# Designing a minibinder against a methyltransferase DNA binding domain

A tryptophan, with its broad, flat indole ring, is the landmark of this site. It sits on a helix among charged and polar neighbours, beside a loop containing a proline. The target is a methylated-DNA-[protein]-cysteine S-methyltransferase DNA binding domain-containing protein from Gammaproteobacteria, and the binder is a helical minibinder of 73 residues. Everything said here about structures and binding comes from computed predictions rather than measurements.

Target sequence: MTTPEQNRERIWQVVYRIPEGKVASYGQVAQQAGIPNAARLVGNTLRNLPAGTSLPWHRVVNSQGKISHPLNAPSHKEQKQRLVSEGVIFNKEKIPRSHFFW

Starting binder: QLKLDYSNPESYKKAAKEAVKYVKENPSKSNLEKILEILEKEMAKLRSSGGSFAAYFHLFVANMEVRERKRRQ

Modelled complex:
Amino acid sequence: MTTPEQNRERIWQVVYRIPEGKVASYGQVAQQAGIPNAARLVGNTLRNLPAGTSLPWHRVVNSQGKISHPLNAPSHKEQKQRLVSEGVIFNKEKIPRSHFFW
Amino acid sequence: QLKLDYSNPESYKKAAKEAVKYVKENPSKSNLEKILEILEKEMAKLRSSGGSFAAYFHLFVANMEVRERKRRQ
Repeated sequence: MTTPEQNRERIWQVVYRIPEGKVASYGQVAQQAGIPNAARLVGNTLRNLPAGTSLPWHRVVNSQGKISHPLNAPSHKEQKQRLVSEGVIFNKEKIPRSHFFW
Repeated sequence: QLKLDYSNPESYKKAAKEAVKYVKENPSKSNLEKILEILEKEMAKLRSSGGSFAAYFHLFVANMEVRERKRRQ
């Protein structure tokens, strides 16, 4: 069993490696971090990041390829804008599997 | 010469950004190694003192970026 501090660092390292133009689901990040079945922990970790980070939290989406924040939330718009600027294509709010890194 | 200010909590974010900027502008292997040493020393201080989560996070992200740049050399 790993400590909460170790889990956060593993999640940060995994997210850092997602390349521009690609996405991953919360569950894929958890699996890559060695903390399987911890998608909710990944989501909470990314929500609590300090503002203004260069860590690419915007590249993490749900397993359906959708942004998890509500459509009308400012964070939804910000995440979508960043992904579109990286060449990610949304079809009816869903990112195709071709953009998934894993 | 690079001088990083750790005198207050908000300065860690700026220091992390300046470290990354410095290695982008001065990409020699020796500069990358020096910046990693500085960042890792400060991270160890924060870890041992129970320092600010945000401060540690900003240094950790900068450390990852500098390490990746070193790997690509």

At the start, binder helix 3 supplies most of the contacts. Its Phe53, Tyr56, Phe57, Phe60 and Met64 gather around target Trp12, while Ala54 and His58 meet target Pro50 in the loop. Each round makes changes to the best binder so far, called the current lead.

## Round 1: Y56L and F57H

With Y56L and F57H, both in helix 3, predicted affinity is higher, and the variant becomes the current lead. Tyr56 hydrogen-bonds to target Glu9 and leans on Trp12, whereas leucine only grazes them. His57 keeps the phenylalanine's contacts with target Trp12, Pro50 and Leu55, gives up Leu49, and now hydrogen-bonds to Thr53.

Elsewhere, binder Val61 reaches target Ser54 and Leu55, and binder Lys13 loses a hydrogen bond to the target's Ala51 backbone. A ring with polar nitrogens plausibly suits this partly polar spot, though the two changes cannot be judged separately.

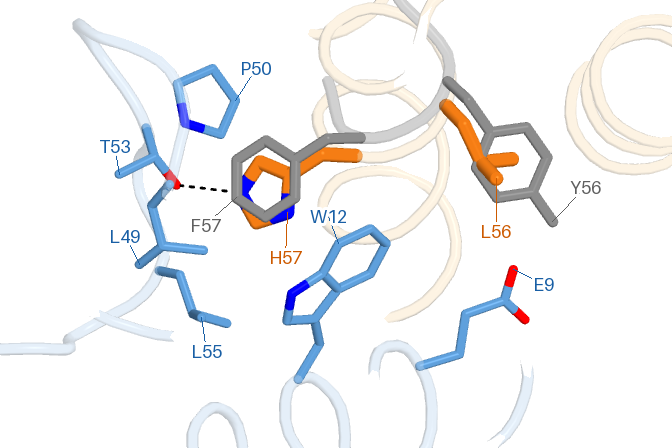
F57H and Y56L near target Glu9, Trp12, Pro50 and Thr53, with old side chains gray, new ones orange and target residues blue. The close-ups each come from a single predicted structure, whose polar contacts are dashed; the discussion ignores those that don't recur across predictions.

## Round 2: K13Y and A54L

K13Y in helix 1 and A54L in helix 3 send computed binding sharply down. Tyrosine loses the lysine's faint contact with target Ala51 and Gly52, while Leu54 meets target Pro50 just as alanine does. Binder Phe53 gains target Asn48, but binder Val61 loses target Ser54 and binder Met64 loses target Gln13. Extra bulk beside the loop may be shifting the whole helix.

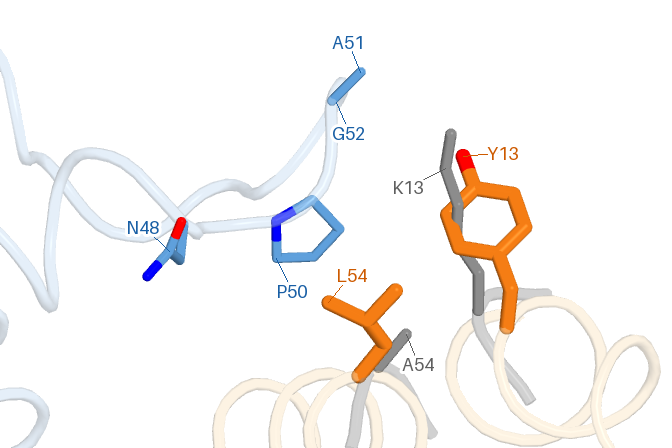
A54L and K13Y beside target Asn48, Pro50, Ala51 and Gly52.

## Round 3: K13L and F53V

The variant with K13L and F53V is expected to be a stronger binder and takes over as the current lead. Leu13 rests against target Gly52, which lysine only brushes. Val53, in helix 3, keeps target Arg8 and Trp12 but lets go of Pro50. Leucine may cover the exposed glycine better, and a large ring seems unnecessary at 53, but either change could account for the gain.

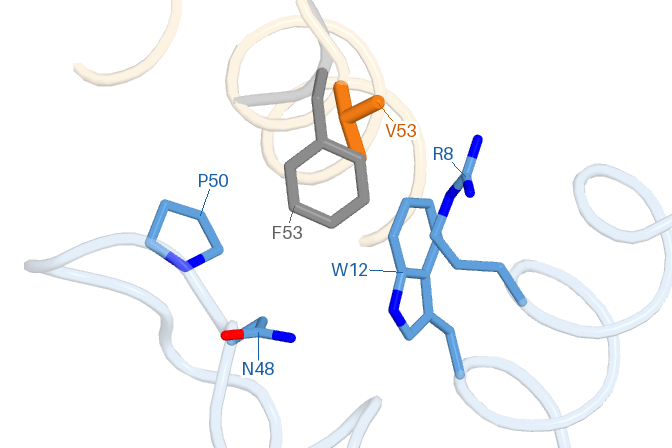
F53V with target Arg8, Trp12, Asn48 and Pro50.

## Round 4: K3N and Y22F

K3N, in the opening loop, and Y22F, in helix 1, leave predicted affinity about the same. Neither position has a lasting contact with the target before or after, and the current lead stays.

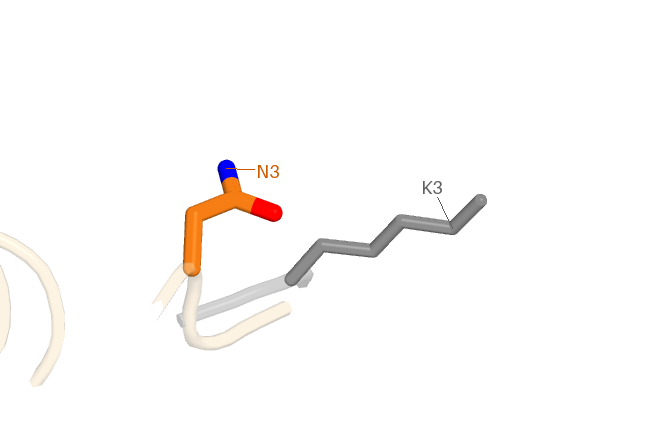
K3N, with the old binder laid onto the new pose and no target residue nearby.

## Round 5: L56F and H57F

For L56F with H57F, the predicted effect is strongly negative. The model cannot place the variant reliably, so its contacts are unknown. Phenylalanine cannot make the hydrogen bond from His57 to target Thr53, and a ring at 56 adds bulk near target Glu9 and Trp12. Yet the starting binder docks with Phe57, so the trouble may lie in this combination of neighbours.

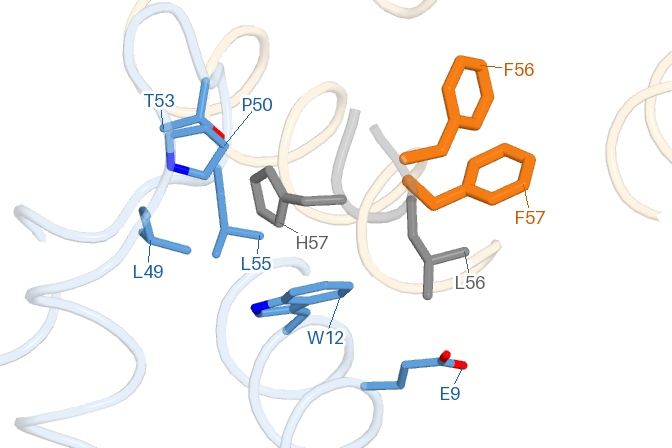
H57F and L56F laid onto the earlier pose, near target Glu9, Trp12, Pro50 and Thr53.

## Round 6: K41R, V53E, H58F and M64L

Together, K41R, V53E, H58F and M64L hardly move computed binding, and none is carried forward. Glu53 keeps valine's contacts and adds a salt bridge to target Arg8. Phe58 extends from target Pro50 to Thr53, against which binder His57 also settles. Leu64 matches methionine's contacts, and position 41 stays clear of the target. Added contacts need not bring a net gain, perhaps because pairing charges means stripping water from them.

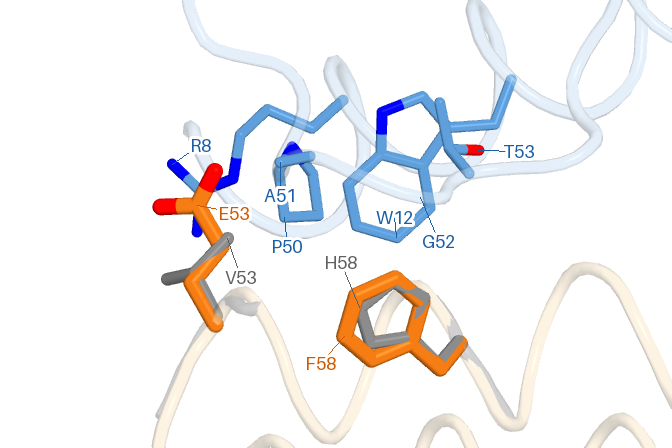
H58F and V53E near target Arg8, Trp12, Pro50 and Thr53.

## Round 7: R47A and F60L

R47A and F60L make the design far less likely to bind, by the model. In the current lead, Arg47 of helix 2 forms a salt bridge with target Glu9, which alanine cannot do. Phe60 of helix 3 spans target Glu9, Trp12 and Gln13, and leucine falls short of Gln13. Both losses weaken the hold on the target helix, in unknown proportions.

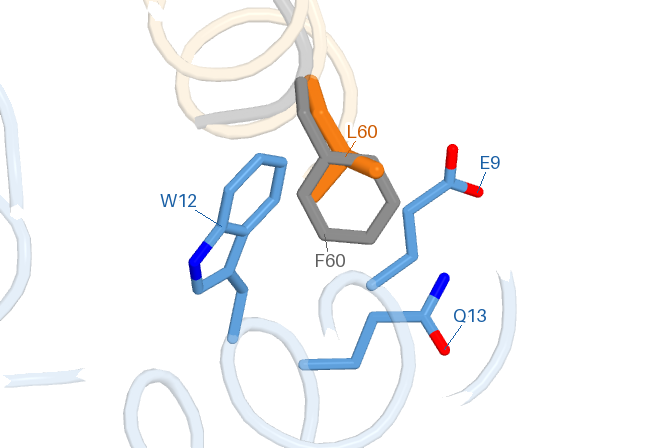
F60L against target Glu9, Trp12 and Gln13.

## Round 8: L4V, Y6P, E33D and M64L

L4V, Y6P, E33D and M64L have a positive predicted effect, and all four enter the current lead. Positions 4 and 6 in the opening loop, and 33 in helix 2, lie off the interface. Leu64 sits against target Gln13 and Tyr16, as methionine does. These contacts do not explain the gain, although proline might stiffen the loop. In this design, binder Arg47 pairs with target Glu5 as well as Glu9.

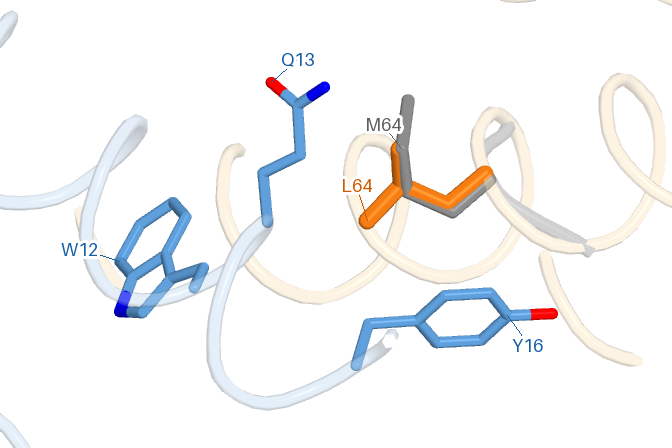
M64L beside target Trp12, Gln13 and Tyr16.

## Round 9: R47F, V53G, H57T and E65D

After R47F, V53G, H57T and E65D, predicted affinity is much lower, and no dependable complex emerges. The changes remove the charge facing target Glu5 and Glu9, the side chain meeting Arg8, and the ring between Trp12 and the loop. Glycine may also loosen helix 3. Binder Glu65 only skims target Tyr16, so shortening it probably matters least.

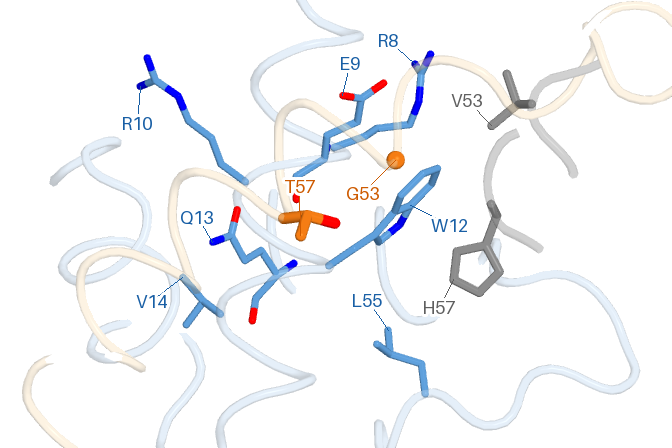
H57T and V53G laid onto the earlier pose, near target Arg8, Glu9, Trp12 and Leu55.

## Round 10: K41R and S48A

The predicted effect of K41R and S48A is neutral, so the current lead stands. Both are mild changes in helix 2, and neither the old nor the new residues engage the target.

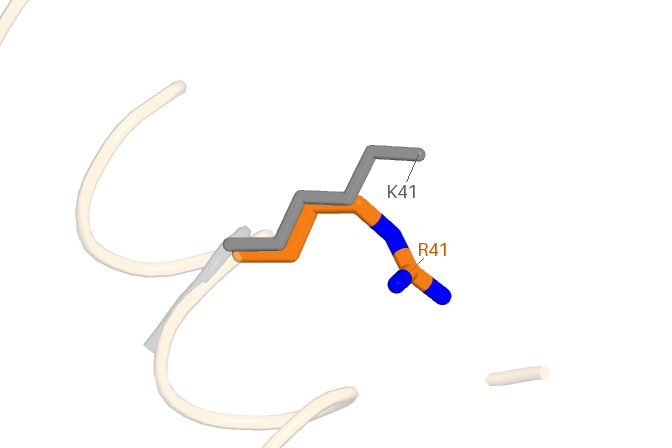
K41R, with no target residue close enough to draw.

## Round 11: R47Y and H57V

Combining R47Y with H57V gives what is expected to be a much weaker binder, with no trustworthy docking. Tyrosine lacks the positive charge that pairs with target Glu5 and Glu9. Valine is shorter than histidine, and its side chain cannot hydrogen-bond to target Thr53. The binder probably loses its hold on helix and loop at once.

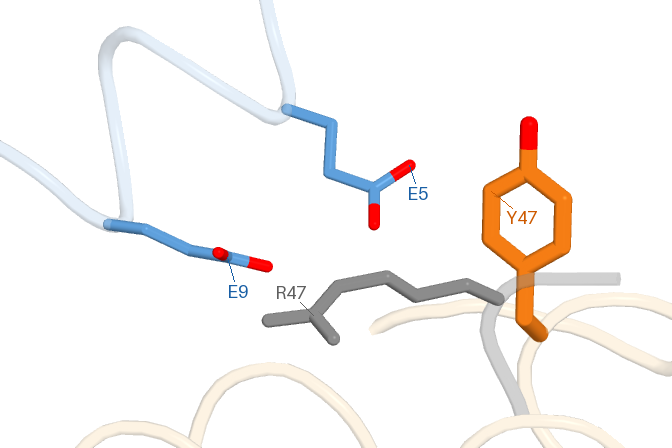
R47Y laid onto the earlier pose, facing target Glu5 and Glu9.

## Round 12: K17R and R69A

With K17R and R69A, computed binding stays roughly level, and neither is kept. Arg17 reaches from helix 1 to hydrogen-bond with the backbone of target Gly52, a contact lysine lacks. Position 69, late in helix 3, is off the interface either way. A bond at the rim may earn little because water competes for it.

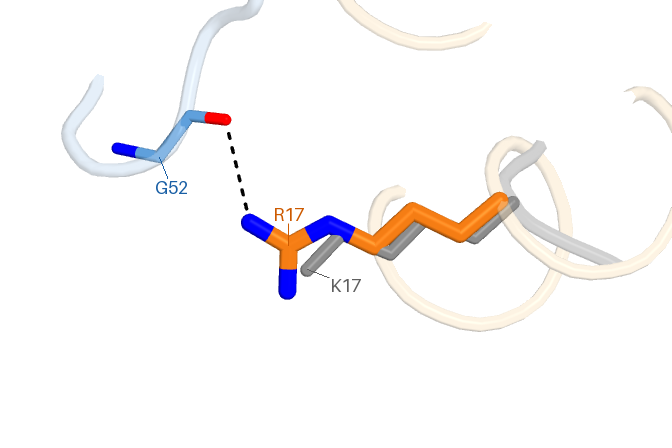
K17R next to target Gly52.

## Round 13: L13Q, V53K, H57M and F60L

L13Q, V53K, H57M and F60L lower predicted affinity greatly, and the binder's placement becomes uncertain. Glutamine makes the residue facing target Gly52 polar, and lysine brings a positive charge near target Arg8. Methionine and leucine replace the two binder rings that meet target Trp12. Any of these could contribute.

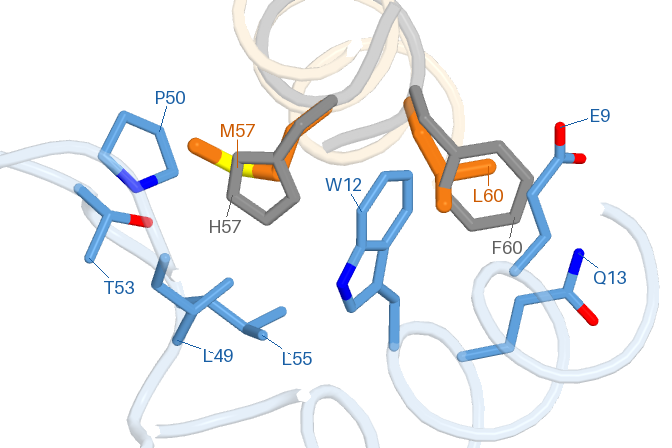
H57M and F60L with target Glu9, Trp12, Gln13, Pro50 and Thr53.

## Round 14: R47V, V61I, L64I and E68Q

Carrying R47V, V61I, L64I and E68Q, the design is much less likely to bind, by the model. Helix 3 actually gains contacts: Ile61 adds target Tyr16 to Leu55, Gln68 settles more firmly against Tyr16, and His57 nestles against target Thr53. Ile64 keeps leucine's partners. Val47, however, no longer reaches target Glu5 or Glu9, and those lost salt bridges are the likeliest cause.

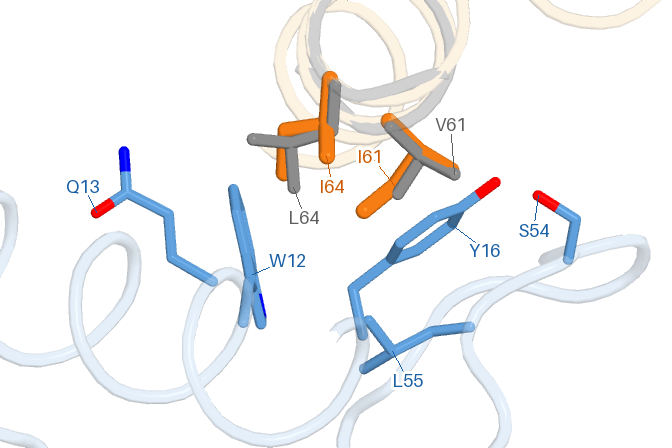
V61I and L64I near target Trp12, Gln13, Tyr16 and Leu55.

## Round 15: Y22F and K34R

Y22F and K34R make no appreciable difference to predicted affinity and are set aside. One removes a hydroxyl from helix 1 and the other preserves a charge in helix 2, both away from the target.

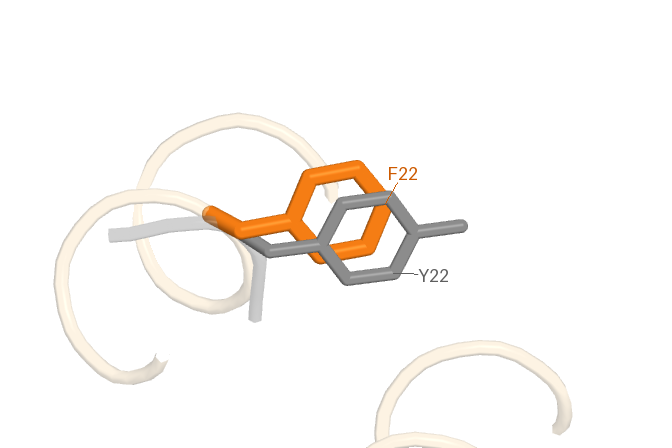
Y22F, with no target residue in the vicinity.

## Round 16: A16G and Y22F

The A16G and Y22F variant is expected to bind about as well as the current lead, which remains in place. Neither of these helix 1 positions holds on to the target. Glycine often destabilizes a helix, but no cost is apparent here.

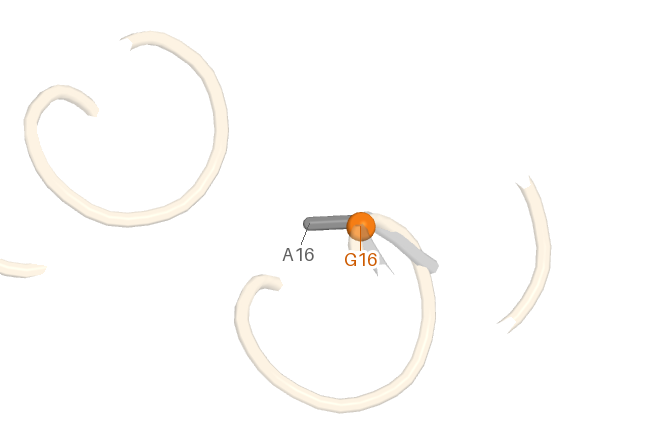
A16G, with no target residue near enough to show.

## Round 17: R47Y and H58V

R47Y paired with H58V brings a steep fall in computed binding. Val58 keeps histidine's contact with target Pro50, while binder His57 and Val61 gain target Leu49 and Ser54, respectively. Tyr47 hydrogen-bonds to target Glu9 but loses Glu5 and cannot form salt bridges. A neutral hydroxyl seems a poor substitute for arginine's charge, although H58V may share the responsibility.

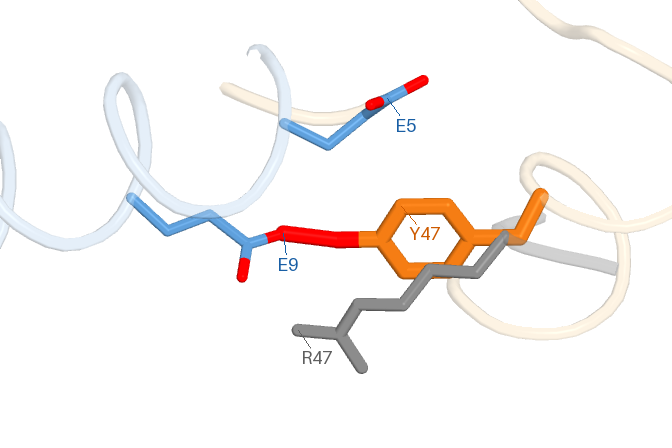
R47Y with target Glu5 and Glu9.

## Round 18: H57A and E68M

The predicted effect of H57A and E68M is large and negative, and the model finds no convincing arrangement. Alanine removes the ring that touches target Trp12, Pro50 and Leu55, along with its hydrogen bond to Thr53. Since binder Glu68 only brushes target Tyr16, the gap at 57 is the more probable explanation.

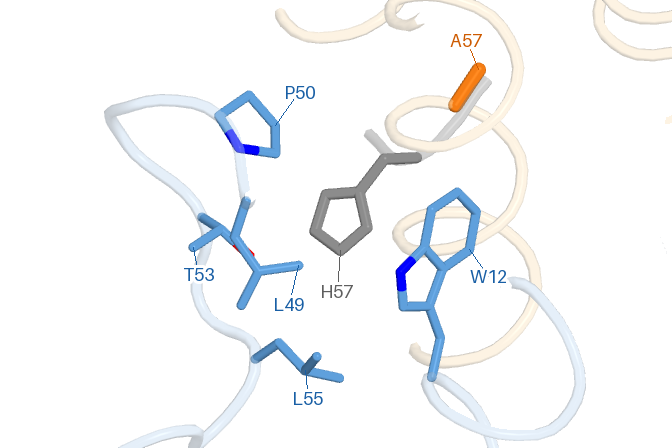
H57A laid onto the earlier pose, among target Trp12, Pro50, Thr53 and Leu55.

## Round 19: L56I, F60L, L64I and E68D

With L56I, F60L, L64I and E68D, all in helix 3, predicted affinity is lower. Ile56 remains a marginal contact, Ile64 keeps target Gln13 and Tyr16, and Asp68 loses a faint touch on Tyr16. Leu60 again misses target Gln13. Binder Val61 slips off target Leu55, though binder His57 presses closer to target Thr53. The smaller side chain at 60 is a reasonable suspect, as is the poorer helix-forming tendency of isoleucine.

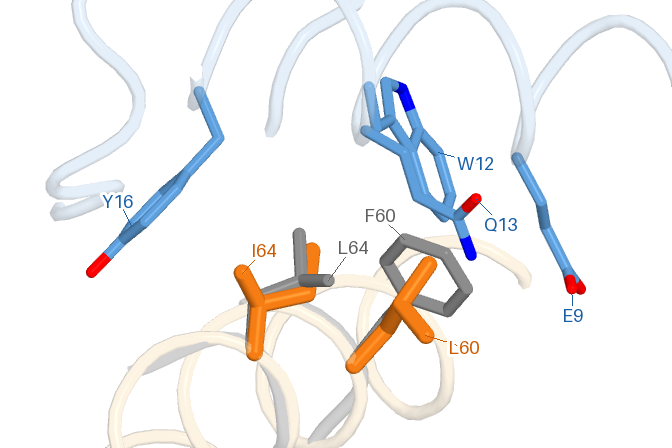
F60L and L64I along target Glu9, Trp12, Gln13 and Tyr16.

## The final design

The best design is the one from round 8, which carries L4V, Y6P, K13L, E33D, F53V, Y56L, F57H and M64L. Its predicted affinity is far higher than that of the starting binder, and its interface is modelled with confidence.

Final binder: QLKVDPSNPESYLKAAKEAVKYVKENPSKSNLDKILEILEKEMAKLRSSGGSVAALHHLFVANLEVRERKRRQ

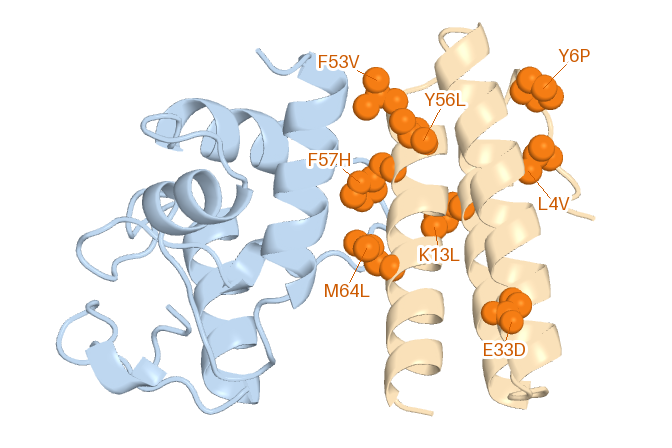
The whole final complex, with the target pale blue, the binder pale orange and side chains that differ from the start as orange spheres.

## What this target wants

The predictions favor a helix laid between target Trp12 and the loop from Leu49 to Leu55, supported by three main binder residues. His57 offers a ring to target Trp12, Pro50 and Leu55, plus a hydrogen bond to Thr53. Arg47 supplies a long, positive side chain for target Glu5 and Glu9. Phe60 is broad enough to span target Glu9, Trp12 and Gln13. Every variant that replaces one of these has lower computed binding, though always alongside other changes.

Around them, the model favors modest nonpolar side chains: Leu13 at target Gly52, Val53 at Arg8 and Trp12, Ala54 at Pro50, Val61 at Leu55, and Leu64 at Gln13 and Tyr16. Binder positions 53, 58 and 64 tolerate some variation, while extra polar contacts at the rim bring no clear predicted benefit.

The predictions argue against removing the charge at binder position 47, shrinking Phe60, or giving up His57 for a side chain without its polar ring. They also suggest caution with added bulk at binder positions 13, 54 and 56.